Student: The target is a nucleotidyl transferase AbiEii/AbiGii toxin family protein from Chloroflexota.

Target sequence: MIDATILNAFQQIYPELTNPGRKPINWAVTGSLGMVLHGMQMDIHDIDIQTDKEGAYEIERRLVRYLVKLVHFKASERIRSYFGAFEIVGIKIEVMGDMQHFLSDQQWDSPVRLESCRDWVDYADMHIPVMTLEHEAKAYQKMGRTAKAETIQNFLLKK

Starting minibinder: MLTPEERRQRRAAARLLPALADRLERLAELGESPAEIIEHAALSIVAFLRHPEAYADDDDDRFYR

Predicted starting complex, target first:
């Protein structure tokens, strides 16, 4: 069951991302909301969206009235992306375009190809693109978060 | 002498302006009208005023790690 406040915030984002009268955005839900949409049980405190670089800037344009931080290239030790932040009804929304992971061979991988690791989930009259759990487990492994990756893998084995 | 809060605000402002300039140039490259570019700039400044911590330095910047 998705918390009502989280659902409310997402229901405000969804029409902006799926508007048929505007340029299509290549996107998918990731993080805890994505895992819960796949049937995992956990708390959801924010909404995380993966997209490409162009999509990150387009989402910012469409959600500028909720803006917290302008989209910019952000790099940490293990991940980098075109990152932006928003807030709707007290819920943080994070957007990551062209997400890349730092590999053990000291190279950054190619940007995530959403179309190759995305499922579609129906929820609350929305048809939601969501990163696959297989992708998310691999992503957590790349970040060194092995316990989280293992939790996802165990869920997949028991489904 | 600046207070810790005043120093944080100055650092945040110093980060906003280059980010905003880059954004406005990108919007222009995408063919946005001057009115839309100005509107985006105004809303970005409002966002900064509401959330200056989003642009604060790493020592004060727990919000975007």
């Amino acid at each position: 069951m998705i918390d009502a406040t989280i659902l409310n915030a997402f229901q405000q984002i969804y029409p902006e991302l799926t508007n048929p009268g505007r340029k299509p955005i290549n996107w998918a839900v990731t993080g805890s909301l994505g895992m819960v949409l796949h049937g995992m049980q956990m708390d959801i405190h924010d909404i995380d969206i993966q997209t490409d670089k162009e999509g990150a800037y387009e989402i910012e344009r469409r959600l500028v009235r909720y803006l917290v931080k302008l989209v910019h290239f952000k790099a940490s030790e293990r991940i980098r992306s075109y990152f932006g932040a928003f807030e709707i009804v007290g819920i943080k929304i994070e957007v990551m375009g062209d997400m890349q992971h730092f590999l053990s061979d000291q190279q950054w991988d190619s940007p995530v190809r959403l179309e190759s690791c995305r499922d579609w989930v129906d929820y609350a009259d929305m048809h939601i693109p969501v990163m696959t759990l297989e992708h998310e487990a691999k992503a957590y492994q790349k970040m060194g978060r092995t316990a989280k990756a293992e939790t996802i893998q165990n869920f997949l084995l028991k489904k | 002498m600046l207070t810790p809060e005043e120093r944080r605000q100055r650092r945040a402002a110093a980060r906003l302006l280059p980010a905003l300039a880059d954004r406005l140039e990108r919007l222009a490259e995408l063919g946005e009208s001057p009115a839309e570019i100005i509107e985006h700039a105004a809303l970005s400044i409002v966002a900064f005023l509401r959330h200056p911590e989003a642009y604060a330095d790493d020592d004060d910047d727990r919000f975007y790690r």

Tutor: All structures and binding outcomes here are computed, not measured.

Student: What does H40A/H51S do? Binder His40 hydrogen-bonds to target Glu60 and lies against Val64, while binder His51 touches target Val68.

Tutor: Predicted binding is much weaker, with no reliable pose. Shortening both side chains probably removes useful contacts, but their effects can't be separated.

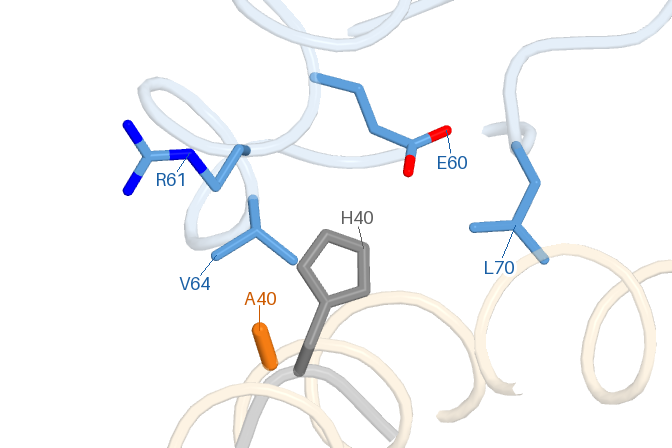
H40A overlaid on the earlier pose near Glu60 and Val64, with the old side chain gray, the new one orange and target residues blue. The close-ups each come from a single predicted structure, whose polar contacts are dashed; the text goes by what most predictions agree on, which may be fewer bonds.

Student: And L16T? Leu16, in the binder's first helix, only grazes target Leu70.

Tutor: The calculation disfavors it. Thr16 makes no lasting contact, and binder Ala54 leaves target Val68. Threonine may support the helix less well than leucine.

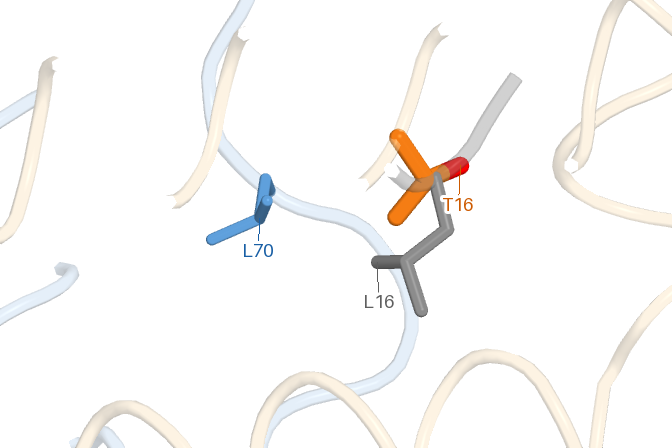
L16T beside target Leu70.

Student: Next is A54L. Ala54, in a binder loop, rests on target Val68 and Lys69, with a backbone hydrogen bond to Lys69.

Tutor: It is predicted to weaken binding. The hydrogen bond survives, but the packing goes. Binder Ala47 picks up target Val68, while binder Arg26 loses target Tyr57. Leucine may be too bulky to sit as closely.

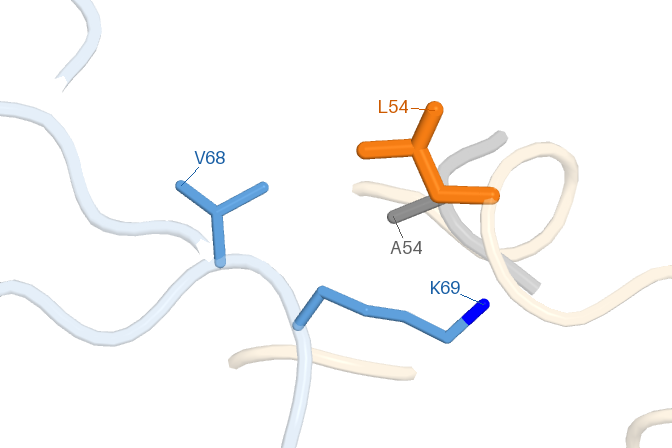
A54L with target Val68 and Lys69.

Student: What about A47K, where the binder's second helix meets target Leu67?

Tutor: That is predicted to be very damaging, and the complex becomes uncertain. A long, charged side chain probably fits poorly in this close, nonpolar contact.

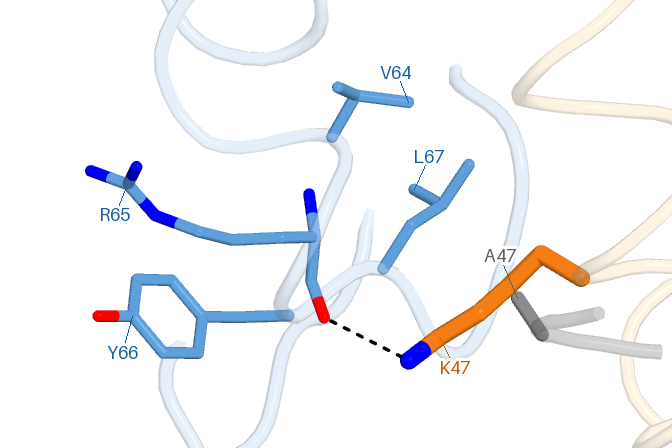
A47K near target Val64 and Leu67.

Student: L27K changes a first-helix leucine that lies against target Arg61.

Tutor: Predicted binding is far weaker, without a dependable placement. Leucine can pack along arginine's hydrocarbon stem, whereas lysine brings a positive charge that likely repels it.

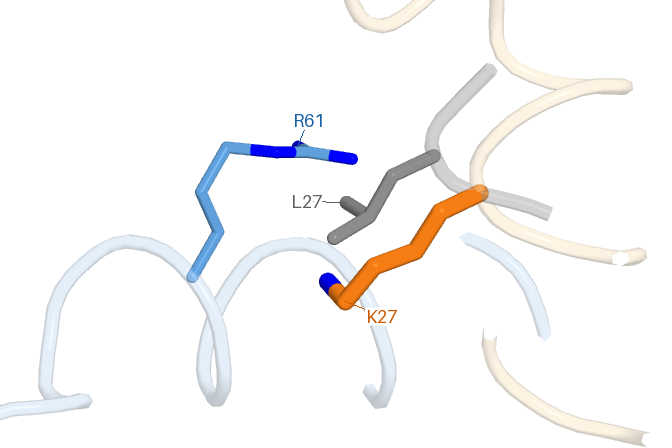
L27K beside target Arg61.

Student: How does H40V/R65Q fare? His40 contacts target Glu60 and Val64; the binder's terminal Arg65 has no regular partner.

Tutor: It is strongly disfavored by the calculation, which settles on no clear pose. Valine can't hydrogen-bond to Glu60 through its side chain, a plausible cause, though R65Q may contribute.

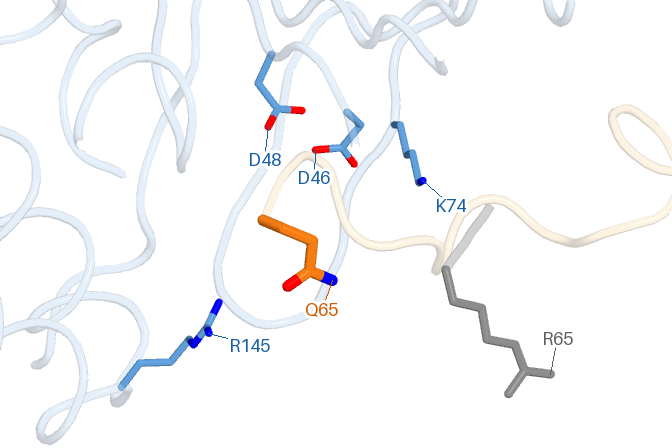
R65Q overlaid on the earlier pose near target Asp46, Asp48, Lys74 and Arg145.

Student: Then R23E. Binder Arg23 lies across target Tyr57 and Glu60, forms a salt bridge with Glu60 and hydrogen-bonds to the Val71 backbone.

Tutor: It is predicted to weaken binding greatly, leaving the arrangement unresolved. Glutamate would face Glu60 with a like charge and couldn't donate the hydrogen bond.

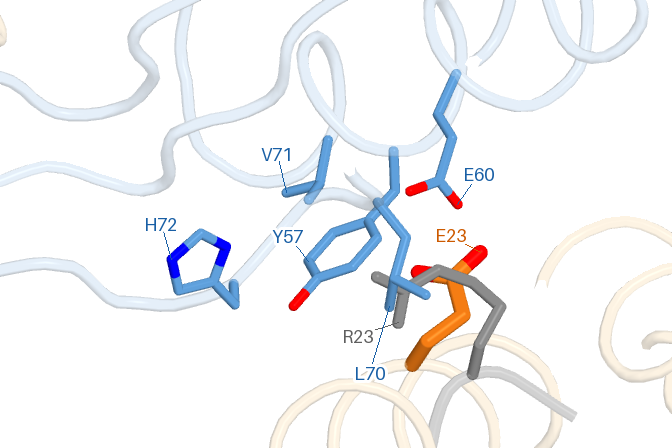
R23E among target Tyr57, Glu60 and Val71.

Student: What does A54P do to the loop alanine against target Val68 and Lys69?

Tutor: Predicted binding is much weaker, and no trustworthy pose emerges. Proline restricts the backbone and lacks an amide hydrogen, either of which could disrupt the bond to Lys69.

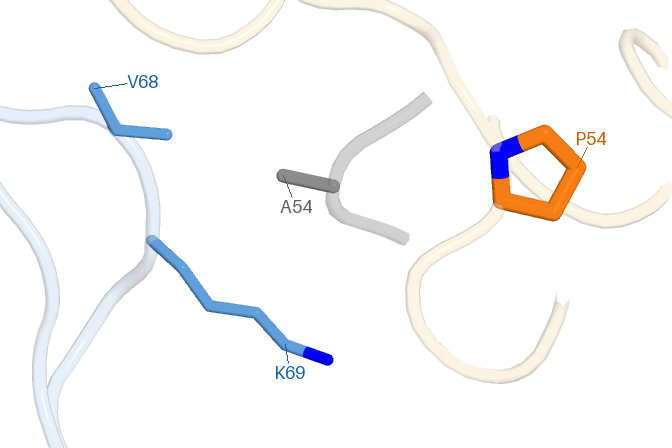
A54P overlaid on the earlier pose by target Val68 and Lys69.

Student: And H40F/L43P? Both second-helix residues touch target Val64, and His40 also bonds to Glu60.

Tutor: The pair is predicted to be severely damaging, with the binder's position in doubt. Phenylalanine lacks histidine's polar nitrogens, and proline tends to break helices; either could be responsible.

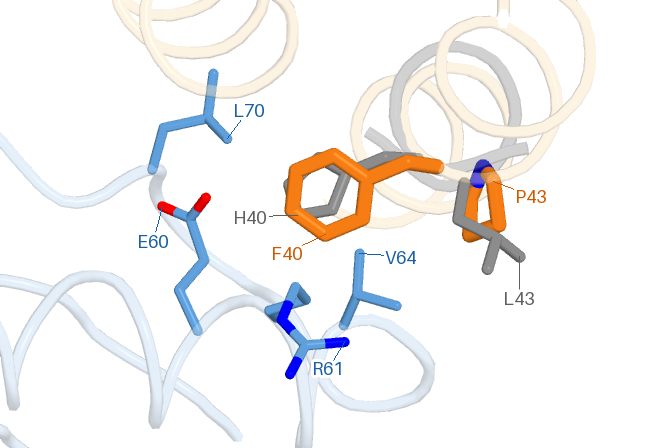
H40F/L43P overlaid on the earlier pose near target Glu60 and Val64.

Student: Next is R26K/A54R. Binder Arg26 rests on target Tyr57, near the like-charged Lys53. Ala54 has its contacts with target Val68 and Lys69.

Tutor: Predicted binding is weaker. Lys26 only brushes Tyr57. Arg54 keeps Val68 and the backbone bond and gains a salt bridge to target Glu87, but stops packing against Lys69. Binder Tyr55, Phe63 and Tyr64 reach target Val68, Ile79 and Tyr140, respectively. Apparently these gains don't offset the losses.

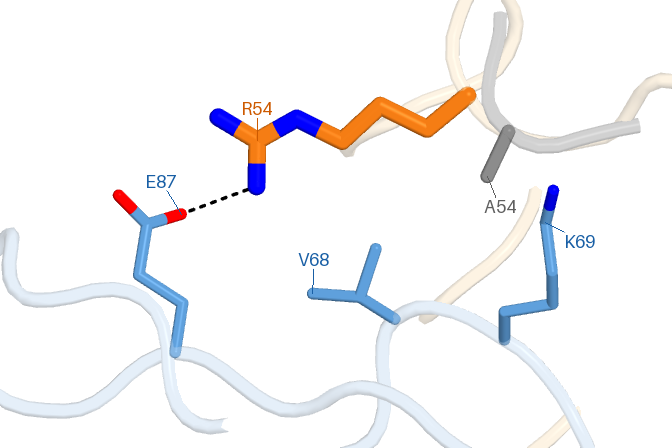
A54R with target Val68, Lys69 and Glu87.

Student: What about R26Q, at that same position by target Tyr57 and Lys53?

Tutor: The calculation disfavors it. Gln26 still touches Tyr57, but the binder shifts, bringing its Phe63 onto target Ile79 and its Tyr64 onto target Met143. Removing the like charge brings no net benefit, perhaps because arginine's broad, flat tip suits the tyrosine ring better.

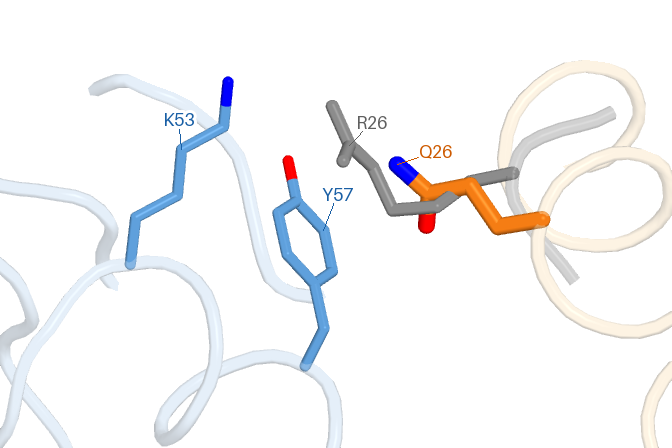
R26Q beside target Lys53 and Tyr57.

Student: R26F/H51M replaces the binder residues touching target Tyr57 and Val68, respectively.

Tutor: It is predicted to weaken binding sharply, and no convincing complex forms. Hydrophobic bulk alone seems insufficient, though neither edit can be singled out.

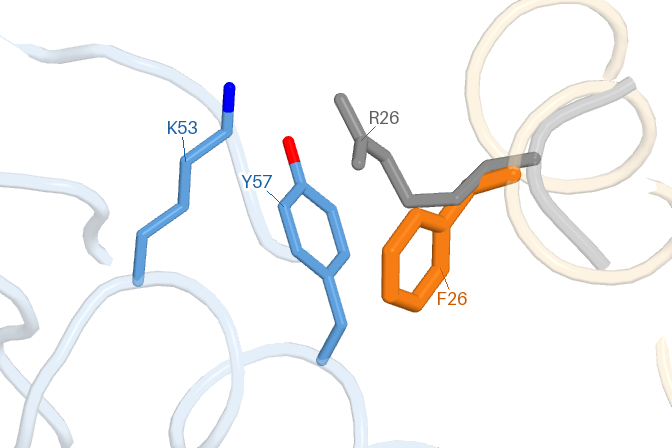
R26F overlaid on the earlier pose near target Lys53 and Tyr57.

Student: And D22N/R26Q? Binder Asp22 has no persistent target contact, while Arg26 leans on target Tyr57.

Tutor: Predicted binding is far weaker, with an uncertain pose. R26Q alone costs less, so D22N seems to add harm, although contacts don't show why.

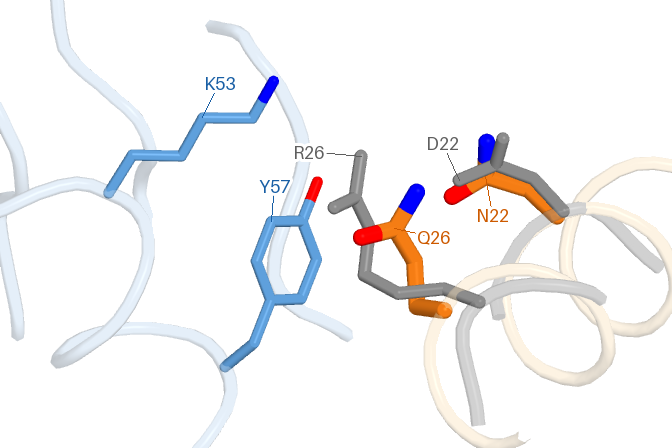
D22N/R26Q overlaid on the earlier pose near target Lys53 and Tyr57.

Student: What does L17E do? Leu17, in the binder's first helix, has no regular target contact.

Tutor: It is predicted to be highly advantageous, and this mutant becomes the running best. Glu17 doesn't engage the target either, so contacts don't explain the gain. It might favor the binder's fold by pairing with nearby arginines, but that is speculation.

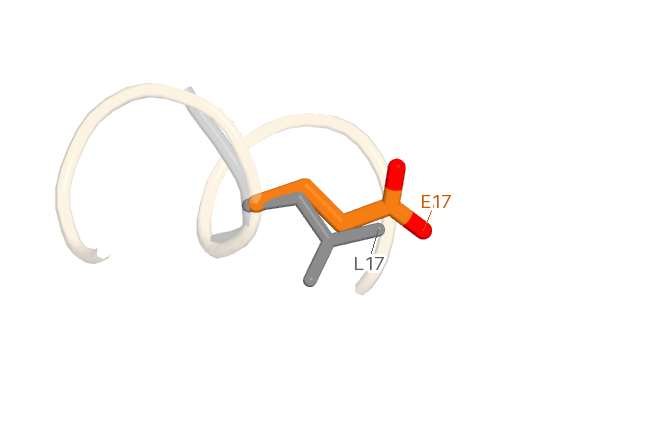
L17E, with no target residue close enough to be drawn.

Student: With Glu17 in place, how does A54P fare at the contact with target Val68 and Lys69?

Tutor: The calculation again strongly disfavors it and finds no reliable pose. Proline presumably still disturbs the loop's backbone.

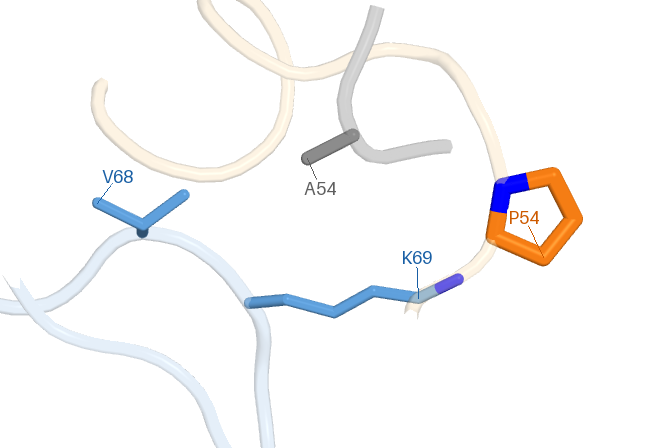
A54P overlaid on the earlier pose beside target Val68 and Lys69.

Student: Then R23L/H40M. Binder Arg23 engages target Tyr57, Glu60 and Val71; His40 bonds to Glu60 and here touches Arg61 and Val64.

Tutor: Predicted binding is much weaker than for the running best, and the placement is unclear. Both replacements are nonpolar, probably leaving Glu60's charge without its partners.

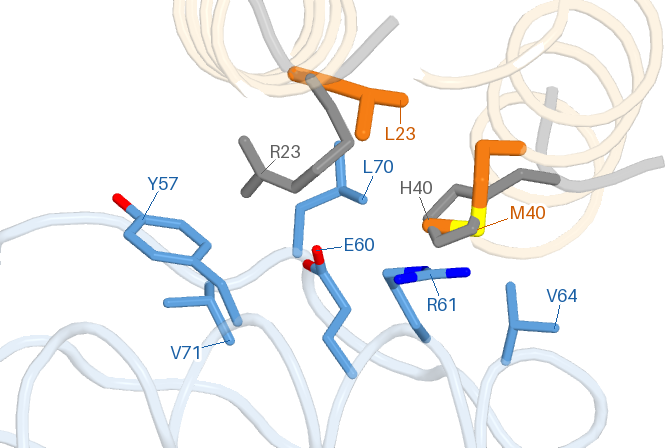
R23L/H40M around target Tyr57, Glu60, Val64 and Val71.

Student: What about A19L/F63Y? Binder Ala19 just skims target Leu70, and Phe63, in the third helix, has no stable contact.

Tutor: The pair is predicted to strengthen binding, and both edits join the running best. Leu19 reaches target His72, while Tyr63 settles against target Lys74, Ile79, Phe83 and Met96. Covering more of these strands and the neighboring loop likely helps, but neither edit can take the credit alone.

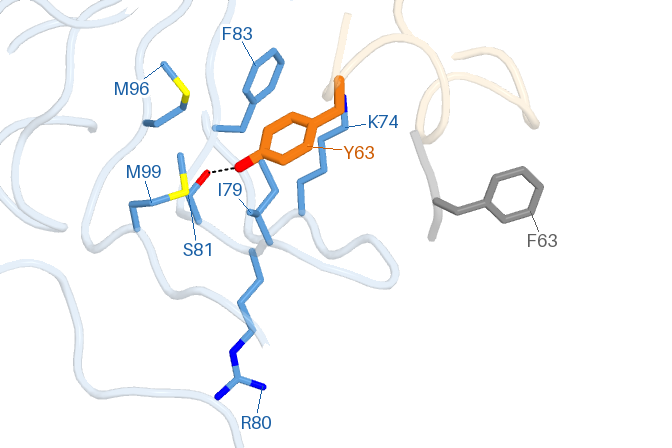
F63Y, with the old binder overlaid on the new pose, near target Lys74, Ile79, Phe83 and Met96.

Student: And Y64F? Binder Tyr64 now rests on target Met143.

Tutor: It is predicted to be tolerated, with no clear gain, so Tyr64 stays. Phe64 moves to target Lys74, Ile79, Phe83 and Met96, the patch Tyr63 covers in the running best. That patch seems to accept either aromatic ring.

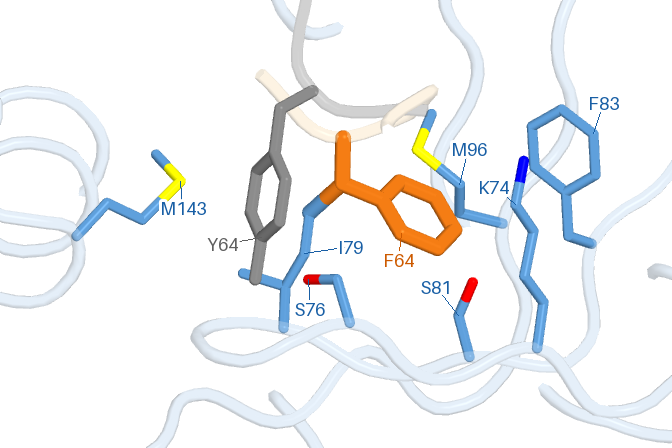
Y64F near target Lys74, Ile79, Phe83, Met96 and Met143.

Student: E32Y changes a binder loop glutamate that forms a salt bridge with target Arg61.

Tutor: Predicted binding is essentially unchanged, so Glu32 is kept. Tyr32 hydrogen-bonds to Arg61 and lies against it, and binder Ala54 regains target Val68. These contacts plausibly make up for the salt bridge.

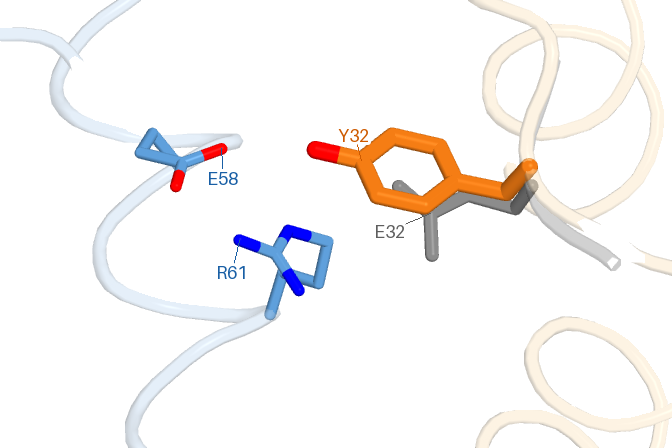
E32Y near target Glu58 and Arg61.

Student: Which design is best overall?

Tutor: The one carrying L17E/A19L/F63Y. Its predicted binding is far stronger than the starting design's, with a confidently modelled interface.

Its sequence is: MLTPEERRQRRAAARLEPLLADRLERLAELGESPAEIIEHAALSIVAFLRHPEAYADDDDDRYYR

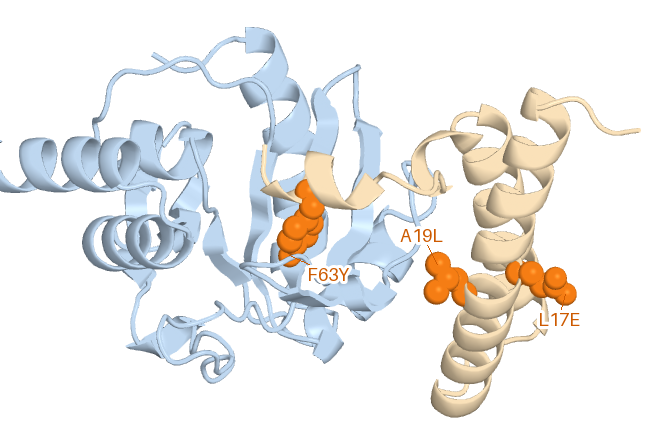
The final complex, with the target pale blue, the binder pale orange and side chains that differ from the start as orange spheres.

Student: What does this target want from a binder?

Tutor: The predictions favor polar partners for target Glu60: arginine at binder position 23 and, judging only from combined edits, histidine at 40. They favor Arg26 against target Tyr57 and Leu27 against target Arg61, whose charged tip accepts either glutamate or tyrosine at 32.

Along the target loop from Val64 to Leu70, they favor close packing, with binder Leu43, small alanines at 47 and 54, and an intact backbone bond to Lys69. Leucine is preferred to threonine at 16, and glutamate to leucine at 17, away from the interface. Binder Leu19 and Tyr63 are favored together, extending coverage to target His72 and the largely hydrophobic patch around Phe83.

They disfavor like charges at binder positions 23 and 27, lysine at 47, bulk or proline at 54, and stripping Glu60 of its polar partners.